# Editing a minibinder against rice ORR29

The target is the response regulatory domain of ORR29, a two-component response regulator from rice (Oryza sativa subsp. japonica). The site spans helix, strand and loop residues, mixing nonpolar side chains with polar and charged ones.

Target sequence: SAMVIDEDKCHADSTSYMLSAELNFSVTVFTSPIKALDFLQNHAEGVDLVLADVHMEEMNGFDFLKVARELHKSIQVIMMSTETTMYTMKRCVKLGAQFLVNKPLDAGTIKNLWQYVD

Starting 86-residue binder: MSEKNRKRLDRIAERLREVLIKKMGVSEEAAEEIAENLREGPPPEKKEEWLREEMFPLLAKLEKAAEGDEEIAELLEELLDFFEEN

The two are predicted to dock like this:
């Protein structure tokens, strides 16, 4: 199963739909990164992949990534961003993200993500 | 690209090739392809895409391997610094 964290509900639902349609994932959507972390604390064994927005106001995506990996060292997190700056790439690499994808996501990008699910 | 930066990139690419072969189990053929991708780099208009699609997977693997290996950690930092500067 997969988690999608994006404060924009429309984008989160679009991403969720594409994951379900293209990869047949069971997807849980969160618009709050804090609620997503609470869920991970209690339900982590069922989550194979996390897609998280880099730019979130409640809690930025870098802090989310750091805490999620502290909770579950093996969790596979892919970060989503509207643009790839060197700062964003460097932070994602240093914090251990599996991949960084550009928003808006398309079906081709989604189909390629399965290679990062073990 | 300046001549100084070309020489710097060539040195980084050769170190990368050697580390991939000697420490990360990459074949000589695949390591050379990776090093050549770095040497060539992207067209300027495709830099963001190239970093995300071509370089990020490499950098992520280097970051994992850098734990406990200072040579790989130094290589990773040189790559990141080079990309920030160029």
């Amino acid at each position: 199963s997969a988690m999608v964290i994006d404060e924009d509900k429309c984008h989160a639902d679009s991403t969720s739909y594409m994951l379900s349609a293209e990869l047949n994932f069971s997807v849980t959507v969160f618009t709050s990164p804090i609620k997503a972390l609470d869920f991970l604390q209690n339900h982590a064994e069922g989550v194979d992949l996390v897609l998280a927005d880099v730019h979130m106001e409640e809690m930025n995506g870098f802090d989310f990534l750091k805490v999620a990996r502290e909770l579950h060292k093996s969790i596979q997190v892919i970060m989503m961003s509207t643009e790839t700056t060197m700062y964003t790439m460097k932070r994602c690499v240093k914090l251990g993200a599996q991949f960084l994808v550009n928003k808006p996501l398309d079906a081709g990008t989604i189909k390629n993500l399965w290679q990062y699910v073990d | 690209m300046s001549e100084k930066n070309r020489k710097r990139l060539d040195r980084i690419a050769e170190r990368l090739r050697e580390v991939l072969i000697k420490k990360m189990g990459v074949s000589e053929e695949a390591a050379e392809e990776i090093a050549e991708n770095l040497r060539e780099g992207p067209p300027p208009e495709k830099k963001e895409e190239w970093l995300r699609e071509e370089m990020f997977p490499l950098l992520a693997k280097l970051e994992k391997a850098a734990e406990g290996d200072e040579e790989i950690a130094e290589l990773l930092e040189e790559l990141l610094d080079f990309f920030e500067e160029n």

Every structure and binding effect described here is computed rather than measured. Each candidate is made from the template, the best design so far, and its edits carry forward only if it becomes the new template.

## Candidate 1

Binder Glu48 touches target Glu83 and hydrogen-bonds to Thr84's backbone. Binder Arg52 bonds to target Thr84 and lies along Leu100, Val101 and Asn102. What would you expect from Glu48→Gln with Arg52→Gly?

Result: Expect roughly unchanged binding. Gln48 hydrogen-bonds to target Thr84, while Gly52 gives up the arginine's contacts. Binder Leu80 and Asp81 now engage target Lys90, which may compensate.

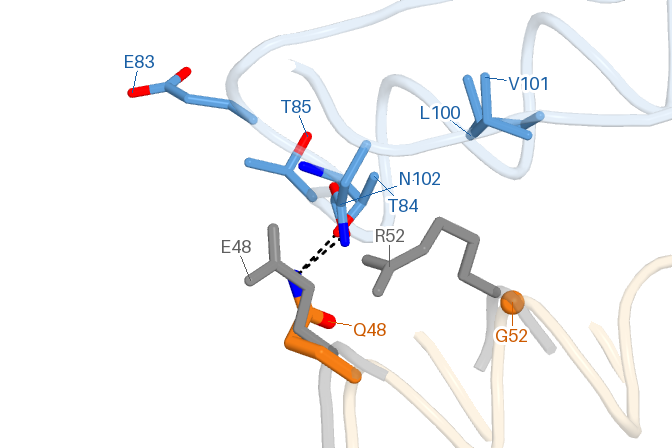
Arg52→Gly and Glu48→Gln, with old side chains gray, new ones orange, and target residues including Thr84 and Leu100 blue. Each close-up shows one of several predicted models, with close polar atoms joined by dashes; the description keeps to bonds found in a majority of the models.

## Candidate 2

Binder Phe56, on helix 3, sits among target Met89, Cys92, Val93, Ala97, Phe99 and Leu100. Would Phe56→Leu be expected to raise or lower binding?

Result: Lower it sharply, most likely. Leucine reaches target Gln98 but loses Val93 and Ala97. This largely nonpolar pocket seems to suit a flat ring better than a smaller, branched side chain.

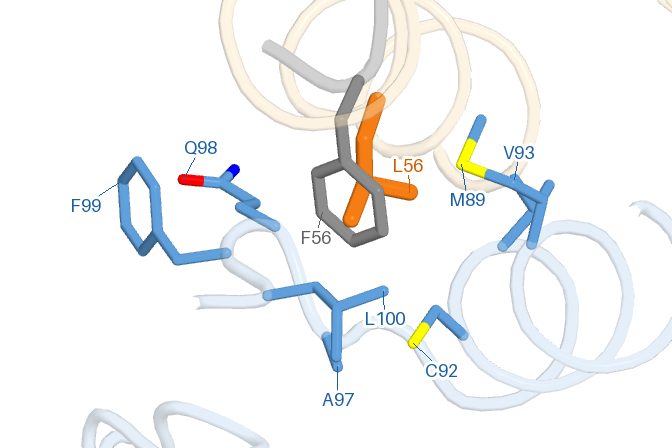
Phe56→Leu among target Met89, Val93 and Phe99.

## Candidate 3

Binder Glu48 contacts target Glu83 and Thr84, and binder Leu59 rests on target Met89 and Val93. Would a variant with Glu48→Asp and Leu59→Arg beat the template?

Result: Probably not; it is predicted to fall far short, with no reliable bound arrangement. Putting a charge against nonpolar residues is a plausible cause, though the shorter Asp48 may contribute.

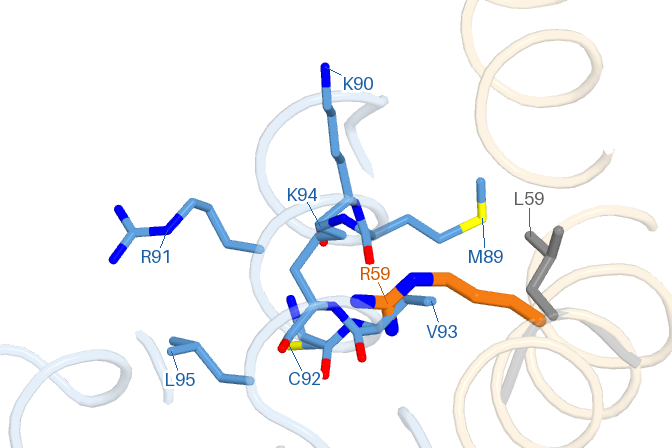
Leu59→Arg, overlaid on the template's pose, near target Met89 and Val93.

## Candidate 4

Binder Leu51 touches target Met89, binder Phe56 fills the pocket, and binder Phe83 meets target Met86. Assume Leu51→Met, Phe56→Tyr and Phe83→Arg are introduced. Is binding predicted to drop?

Result: Yes, it is predicted to drop steeply, and the binder's placement becomes uncertain. Several nonpolar contacts are altered at once, so no single edit can be blamed.

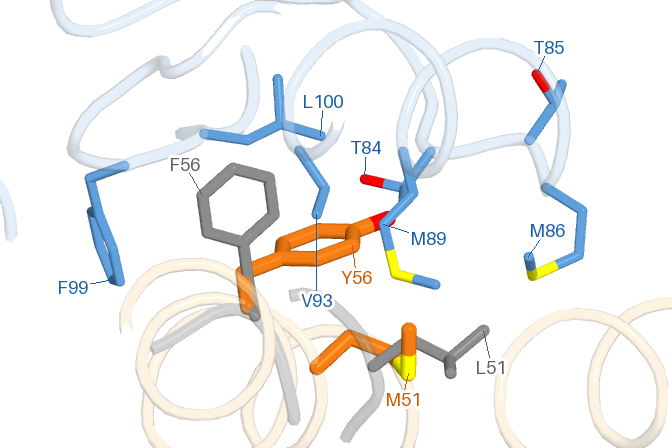
Phe56→Tyr and Leu51→Met, overlaid on the template's pose, near target Met86, Met89 and Phe99.

## Candidate 5

The binder's Phe56 ring reaches both target Val93 in the helix and Leu100 in the strand. What would you expect from Phe56→Ile?

Result: Expect much weaker binding, probably. No dependable complex emerges. Isoleucine is also hydrophobic, so the loss suggests that the pocket selects for size and shape.

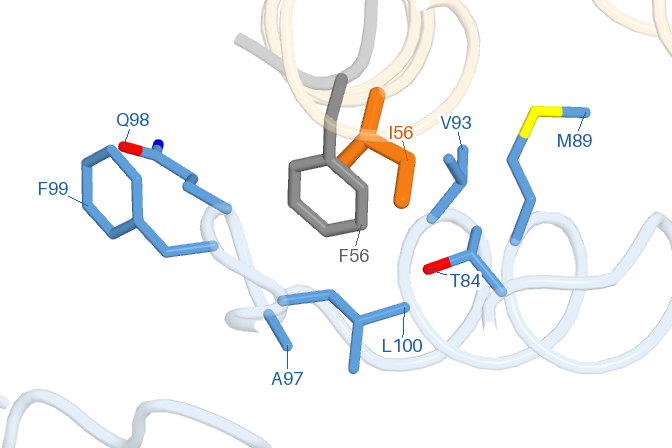
Phe56→Ile beside target Met89, Val93 and Leu100.

## Candidate 6

Binder Phe56 occupies the pocket, and Glu63, two turns along the same helix, leans on target Val93. Would Phe56→Tyr with Glu63→Arg be expected to raise or lower binding?

Result: Neither; predicted binding stays about level. Tyr56 keeps most pocket contacts and hydrogen-bonds to the target backbone at Cys92 and Ala97. Arg63 bonds to the backbone of target Val93 and Lys94 but approaches target Arg69. Repulsion between the arginines may offset the new bonds.

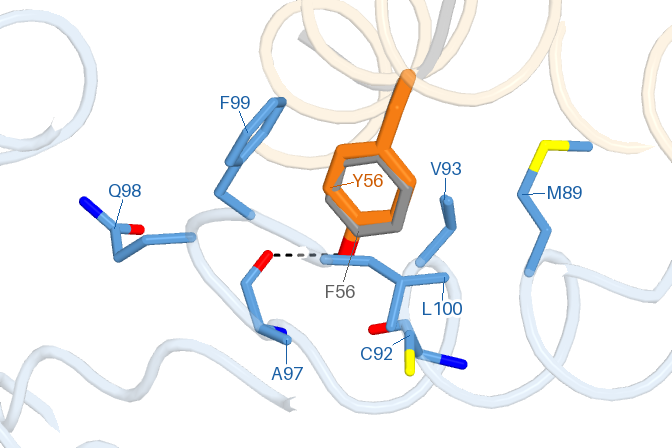
Phe56→Tyr among target Cys92, Ala97 and Phe99.

## Candidate 7

Binder Glu63 lies against target Val93, near the end of a target helix. Assuming the Glu63→Leu variant were built, would it beat the template?

Result: Probably not; predicted binding is far weaker, and the binder cannot be placed with confidence. Despite the neighboring valine, this position may need a polar group, since helix ends expose backbone atoms that leucine cannot hydrogen-bond to.

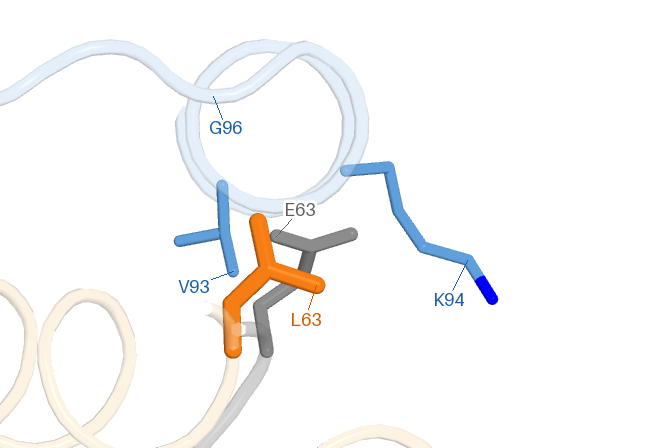
Glu63→Leu beside target Val93, Lys94 and Gly96.

## Candidate 8

Binder Phe56 and Glu63 both touch target Val93, the former from within the pocket. Assume Phe56→Trp and Glu63→Phe are introduced. Is binding predicted to drop?

Result: Yes, a large drop is predicted, with no trustworthy docking geometry. Tryptophan may crowd the pocket, and phenylalanine removes a polar group, but their effects cannot be separated here.

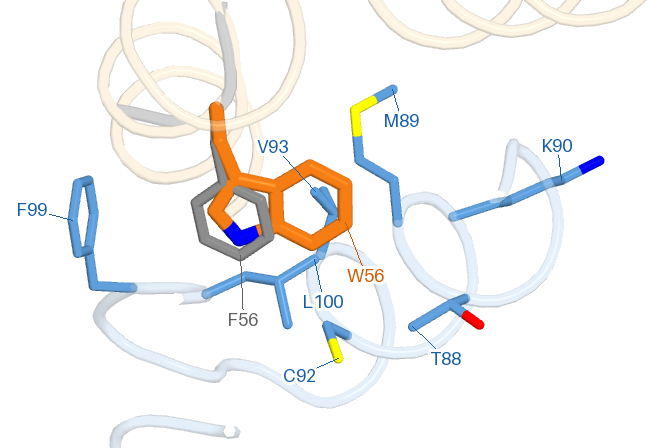
Phe56→Trp, overlaid on the template's pose, among target Met89, Cys92 and Phe99.

## Candidate 9

Binder Phe56 sits in the pocket, while Glu77 on binder helix 4 forms a salt bridge with target Lys94. What would you expect from Phe56→Leu with Glu77→Asp?

Result: Expect much weaker binding. Leu56 again loses target Val93 and Ala97, and the shorter Asp77 hardly reaches target Lys94. The leucine edit is very costly alone, so the salt bridge's worth remains unclear.

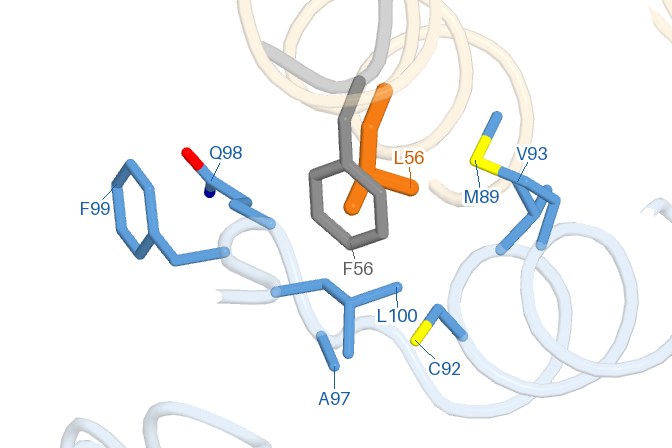
Phe56→Leu among target Val93, Ala97 and Gln98.

## Candidate 10

Binder Glu63 touches target Val93 without hydrogen-bonding to it. Would Glu63→Asn be expected to raise or lower binding?

Result: Raise it, most likely. Asn63 hydrogen-bonds to the backbone of target Val93 and nestles against Val93 and Lys94. Its amide can donate a hydrogen bond where a carboxylate cannot, which plausibly explains the predicted gain. This candidate becomes the template.

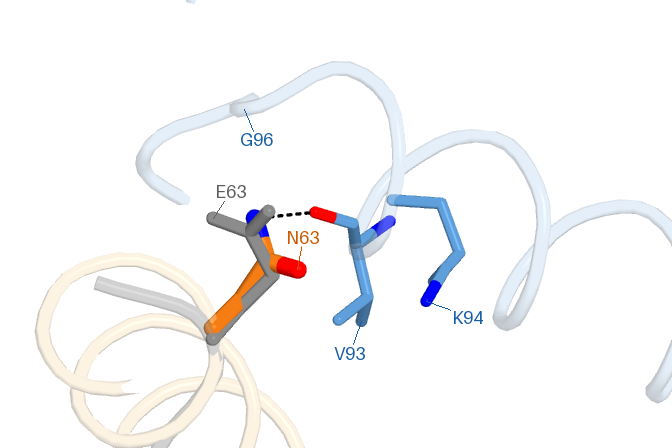
Glu63→Asn beside target Val93, Lys94 and Gly96.

## Candidate 11

In this template, binder Phe56 keeps its pocket contacts and also touches target Gln98. Would a Phe56→Leu variant beat the template now?

Result: Probably not; it is predicted to fall far short. Leu56 loses target Ala97, and binder Leu59 slips off target Met89. Most contacts survive, suggesting that touching the pocket's walls is less useful than filling it snugly.

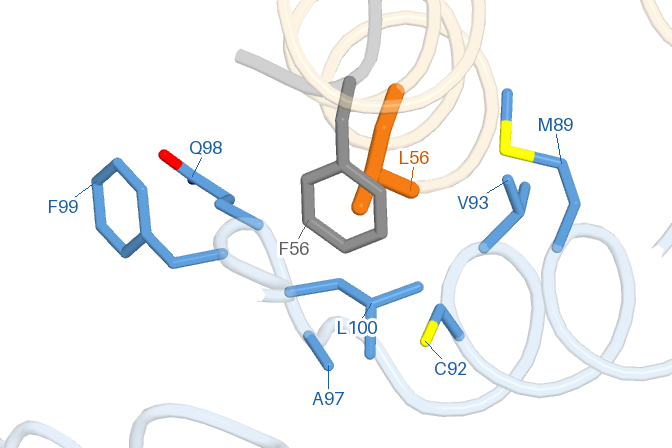
Phe56→Leu among target Met89, Ala97 and Phe99.

## Candidate 12

Binder Glu33, on helix 2, makes no lasting contact with the target. Assume Glu33→Arg is introduced. Is binding predicted to drop?

Result: No, it is predicted to stay level. Arg33 also finds no steady partner, although binder Leu80 now meets target Lys94. The charge reversal probably matters little because it lies outside the interface.

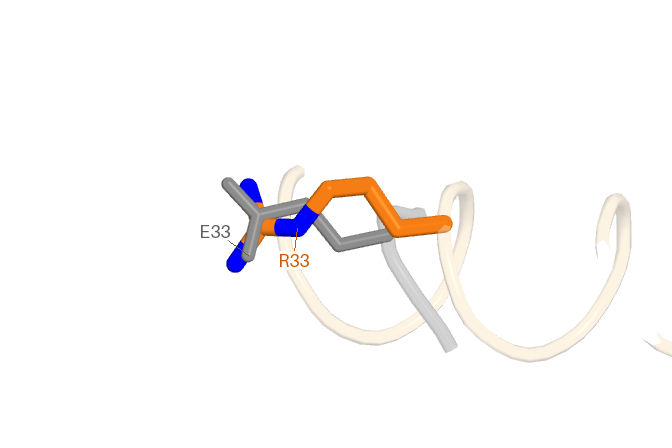
Glu33→Arg, with no target residue near enough to draw.

## Candidate 13

Binder Glu53 only grazes target Phe99, and binder Leu80 sits loosely by target Met86, Met89, Lys90 and Lys94. What would you expect from Glu53→Ile with Leu80→Phe?

Result: Expect stronger binding, probably. Phe80 lies against target Met86, Lys90, Val93 and Lys94, while Ile53 remains peripheral. Binder Arg52 shifts its hydrogen bond from target Thr84 to Leu100's backbone, and binder Glu48 loses its hold on Thr84. Fuller packing or this rearrangement could be responsible, and neither edit is isolated. Both enter the template.

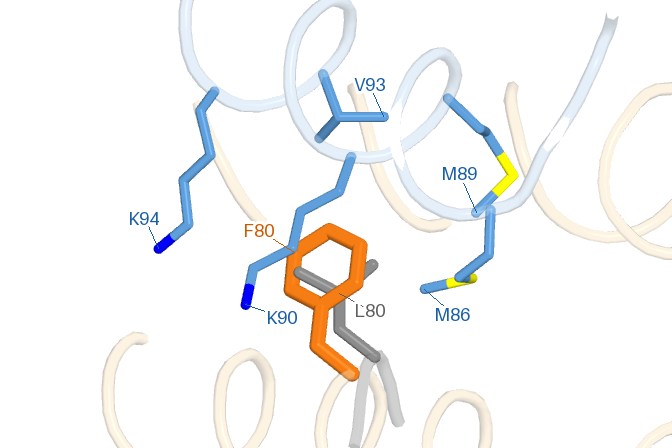
Leu80→Phe beside target Met86, Lys90, Val93 and Lys94.

## Candidate 14

Binder Glu40 has no steady target partner, binder Glu48 brushes target Thr84 and Thr85, and binder Phe80 covers target Met86, Lys90, Val93 and Lys94. Would Glu40→Lys, Glu48→Gln and Phe80→Leu together be expected to raise or lower binding?

Result: Raise it, most likely. Leu80 keeps only target Lys90 and Lys94, while binder Gln48 stays marginal and Lys40 stays apart. The contacts do not explain the predicted gain, but the ring at position 80 appears dispensable. This candidate becomes the template.

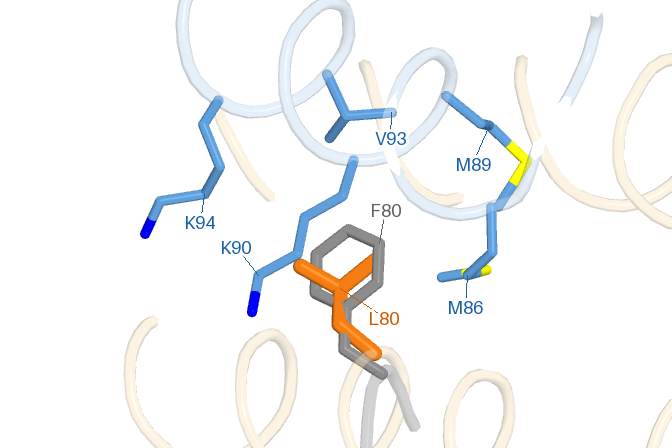
Phe80→Leu beside target Met86, Lys90 and Lys94.

## Candidate 15

Binder Ile53 skims target Phe99, beside the pocket holding binder Phe56. Would a variant with Ile53→Val and Phe56→Ser beat the template?

Result: Probably not; predicted binding is far weaker, with no settled placement. Small, polar serine would leave the pocket mostly empty, the likelier cause, although the valine is not tested separately.

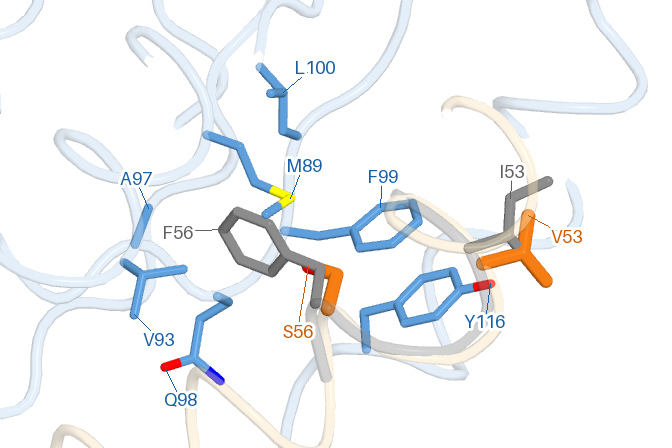
Phe56→Ser and Ile53→Val, overlaid on the template's pose, near target Phe99, Leu100 and Tyr116.

## Candidate 16

Binder Leu59 rests on target Val93, and binder Ala60 lightly contacts target Val93, Ala97 and Gln98. Assume Leu59→Gly and Ala60→Gly are introduced. Is binding predicted to drop?

Result: Yes, it is predicted to drop greatly. Both glycines scarcely reach Val93, and a new salt bridge from binder Asp81 to target Lys90 does not compensate. Besides removing packing, adjacent glycines may loosen helix 3.

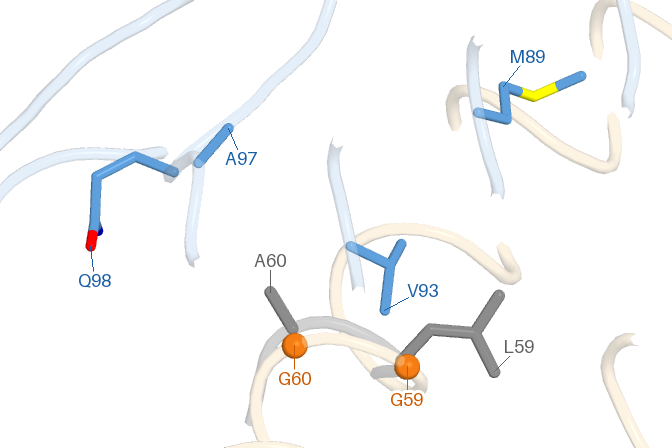
Ala60→Gly and Leu59→Gly near target Met89, Val93 and Gln98.

## Candidate 17

In the binder, Phe56 fills the pocket, Ala60 sits at its rim, and Glu77 pairs with target Lys94. What would you expect from Phe56→Leu, Ala60→Leu and Glu77→Asn?

Result: Expect weaker binding, likely. Leu56 keeps only target Met89, Phe99 and Leu100, and Asn77 loses the salt bridge. Leu60 reaches target Val93 and Phe99, perhaps replacing some of the ring's packing, since this loss is milder than in the other Leu56 candidates.

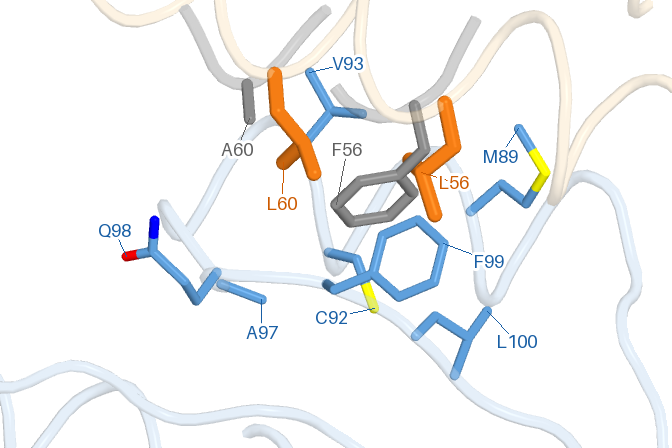
Phe56→Leu and Ala60→Leu among target Met89, Val93 and Phe99.

## Candidate 18

Binder Phe56 occupies the pocket, binder Asn63 bonds to target Val93's backbone, and binder Phe83 touches target Met86. Would Phe56→Trp, Asn63→Val and Phe83→Leu be expected to raise or lower binding?

Result: Lower it sharply, most likely. Trp56 keeps the pocket contacts and bonds to target Gln98's backbone, and Leu83 still meets target Met86. However, Val63 loses the hydrogen bond, and binder Pro57 parts from target Phe99 and Tyr116. The missing bond and the bulkier ring may both contribute.

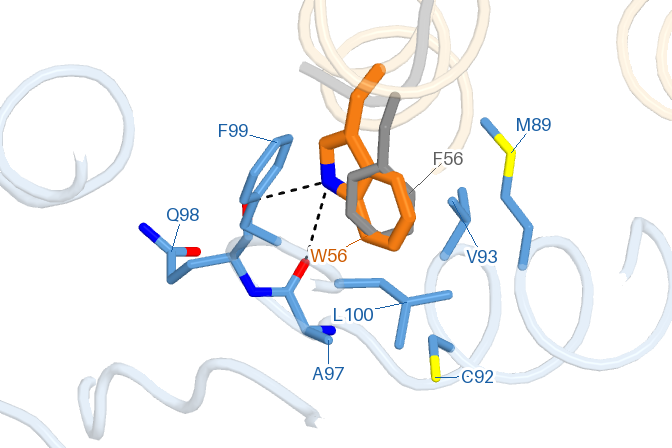
Phe56→Trp among target Met89, Gln98 and Phe99.

## What the target wants from a binder

The best design is candidate 14, predicted to bind far better than the starting design, with a confidently modelled interface. It carries Glu40→Lys, Glu48→Gln, Glu53→Ile and Glu63→Asn, with position 80 back at leucine.

Final sequence: MSEKNRKRLDRIAERLREVLIKKMGVSEEAAEEIAENLRKGPPPEKKQEWLRIEMFPLLAKLNKAAEGDEEIAELLEELLDFFEEN

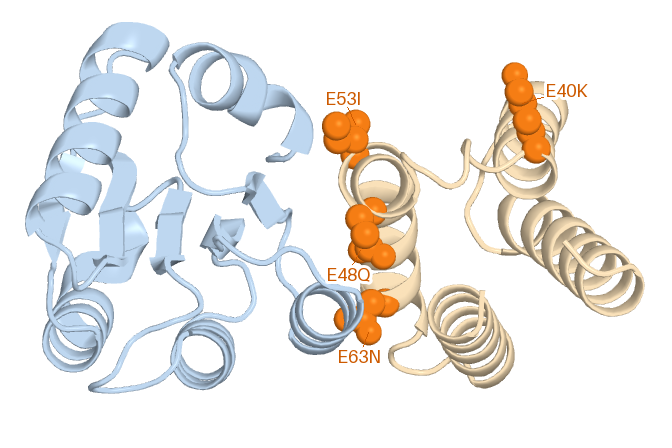
The final complex, with the target pale blue, the binder pale orange, and side chains that differ from the start as orange spheres.

The predictions favor phenylalanine at binder position 56, in the pocket lined by target Met89, Cys92, Val93 and Ala97 through Leu100. Leucine and isoleucine are each very costly alone. Serine and tryptophan appear only in combinations that fare poorly, while tyrosine is tolerated in one combination.

At binder position 63, they favor a hydrogen-bond donor for target Val93's backbone. Asparagine there is the only single edit predicted to improve binding, whereas leucine is strongly disfavored.

Around these positions, the modelled interface uses nonpolar side chains: binder Leu51 on target Met89, Pro57 on target Phe99 and Tyr116, Leu59 on target Val93, and Phe83 on target Met86. Binder position 80 accepts leucine or phenylalanine. Binder Glu77 and Glu84 pair with target Lys94 and Lys90, though neither bridge is tested alone. Binder Arg52 bonds to the target strand, yet an early candidate does about as well without it.

Overall, the predictions favor keeping a six-membered aromatic ring in the pocket and a polar donor at the end of the target helix, while avoiding combinations that put charge on the nonpolar contacts or glycines at binder positions 59 and 60.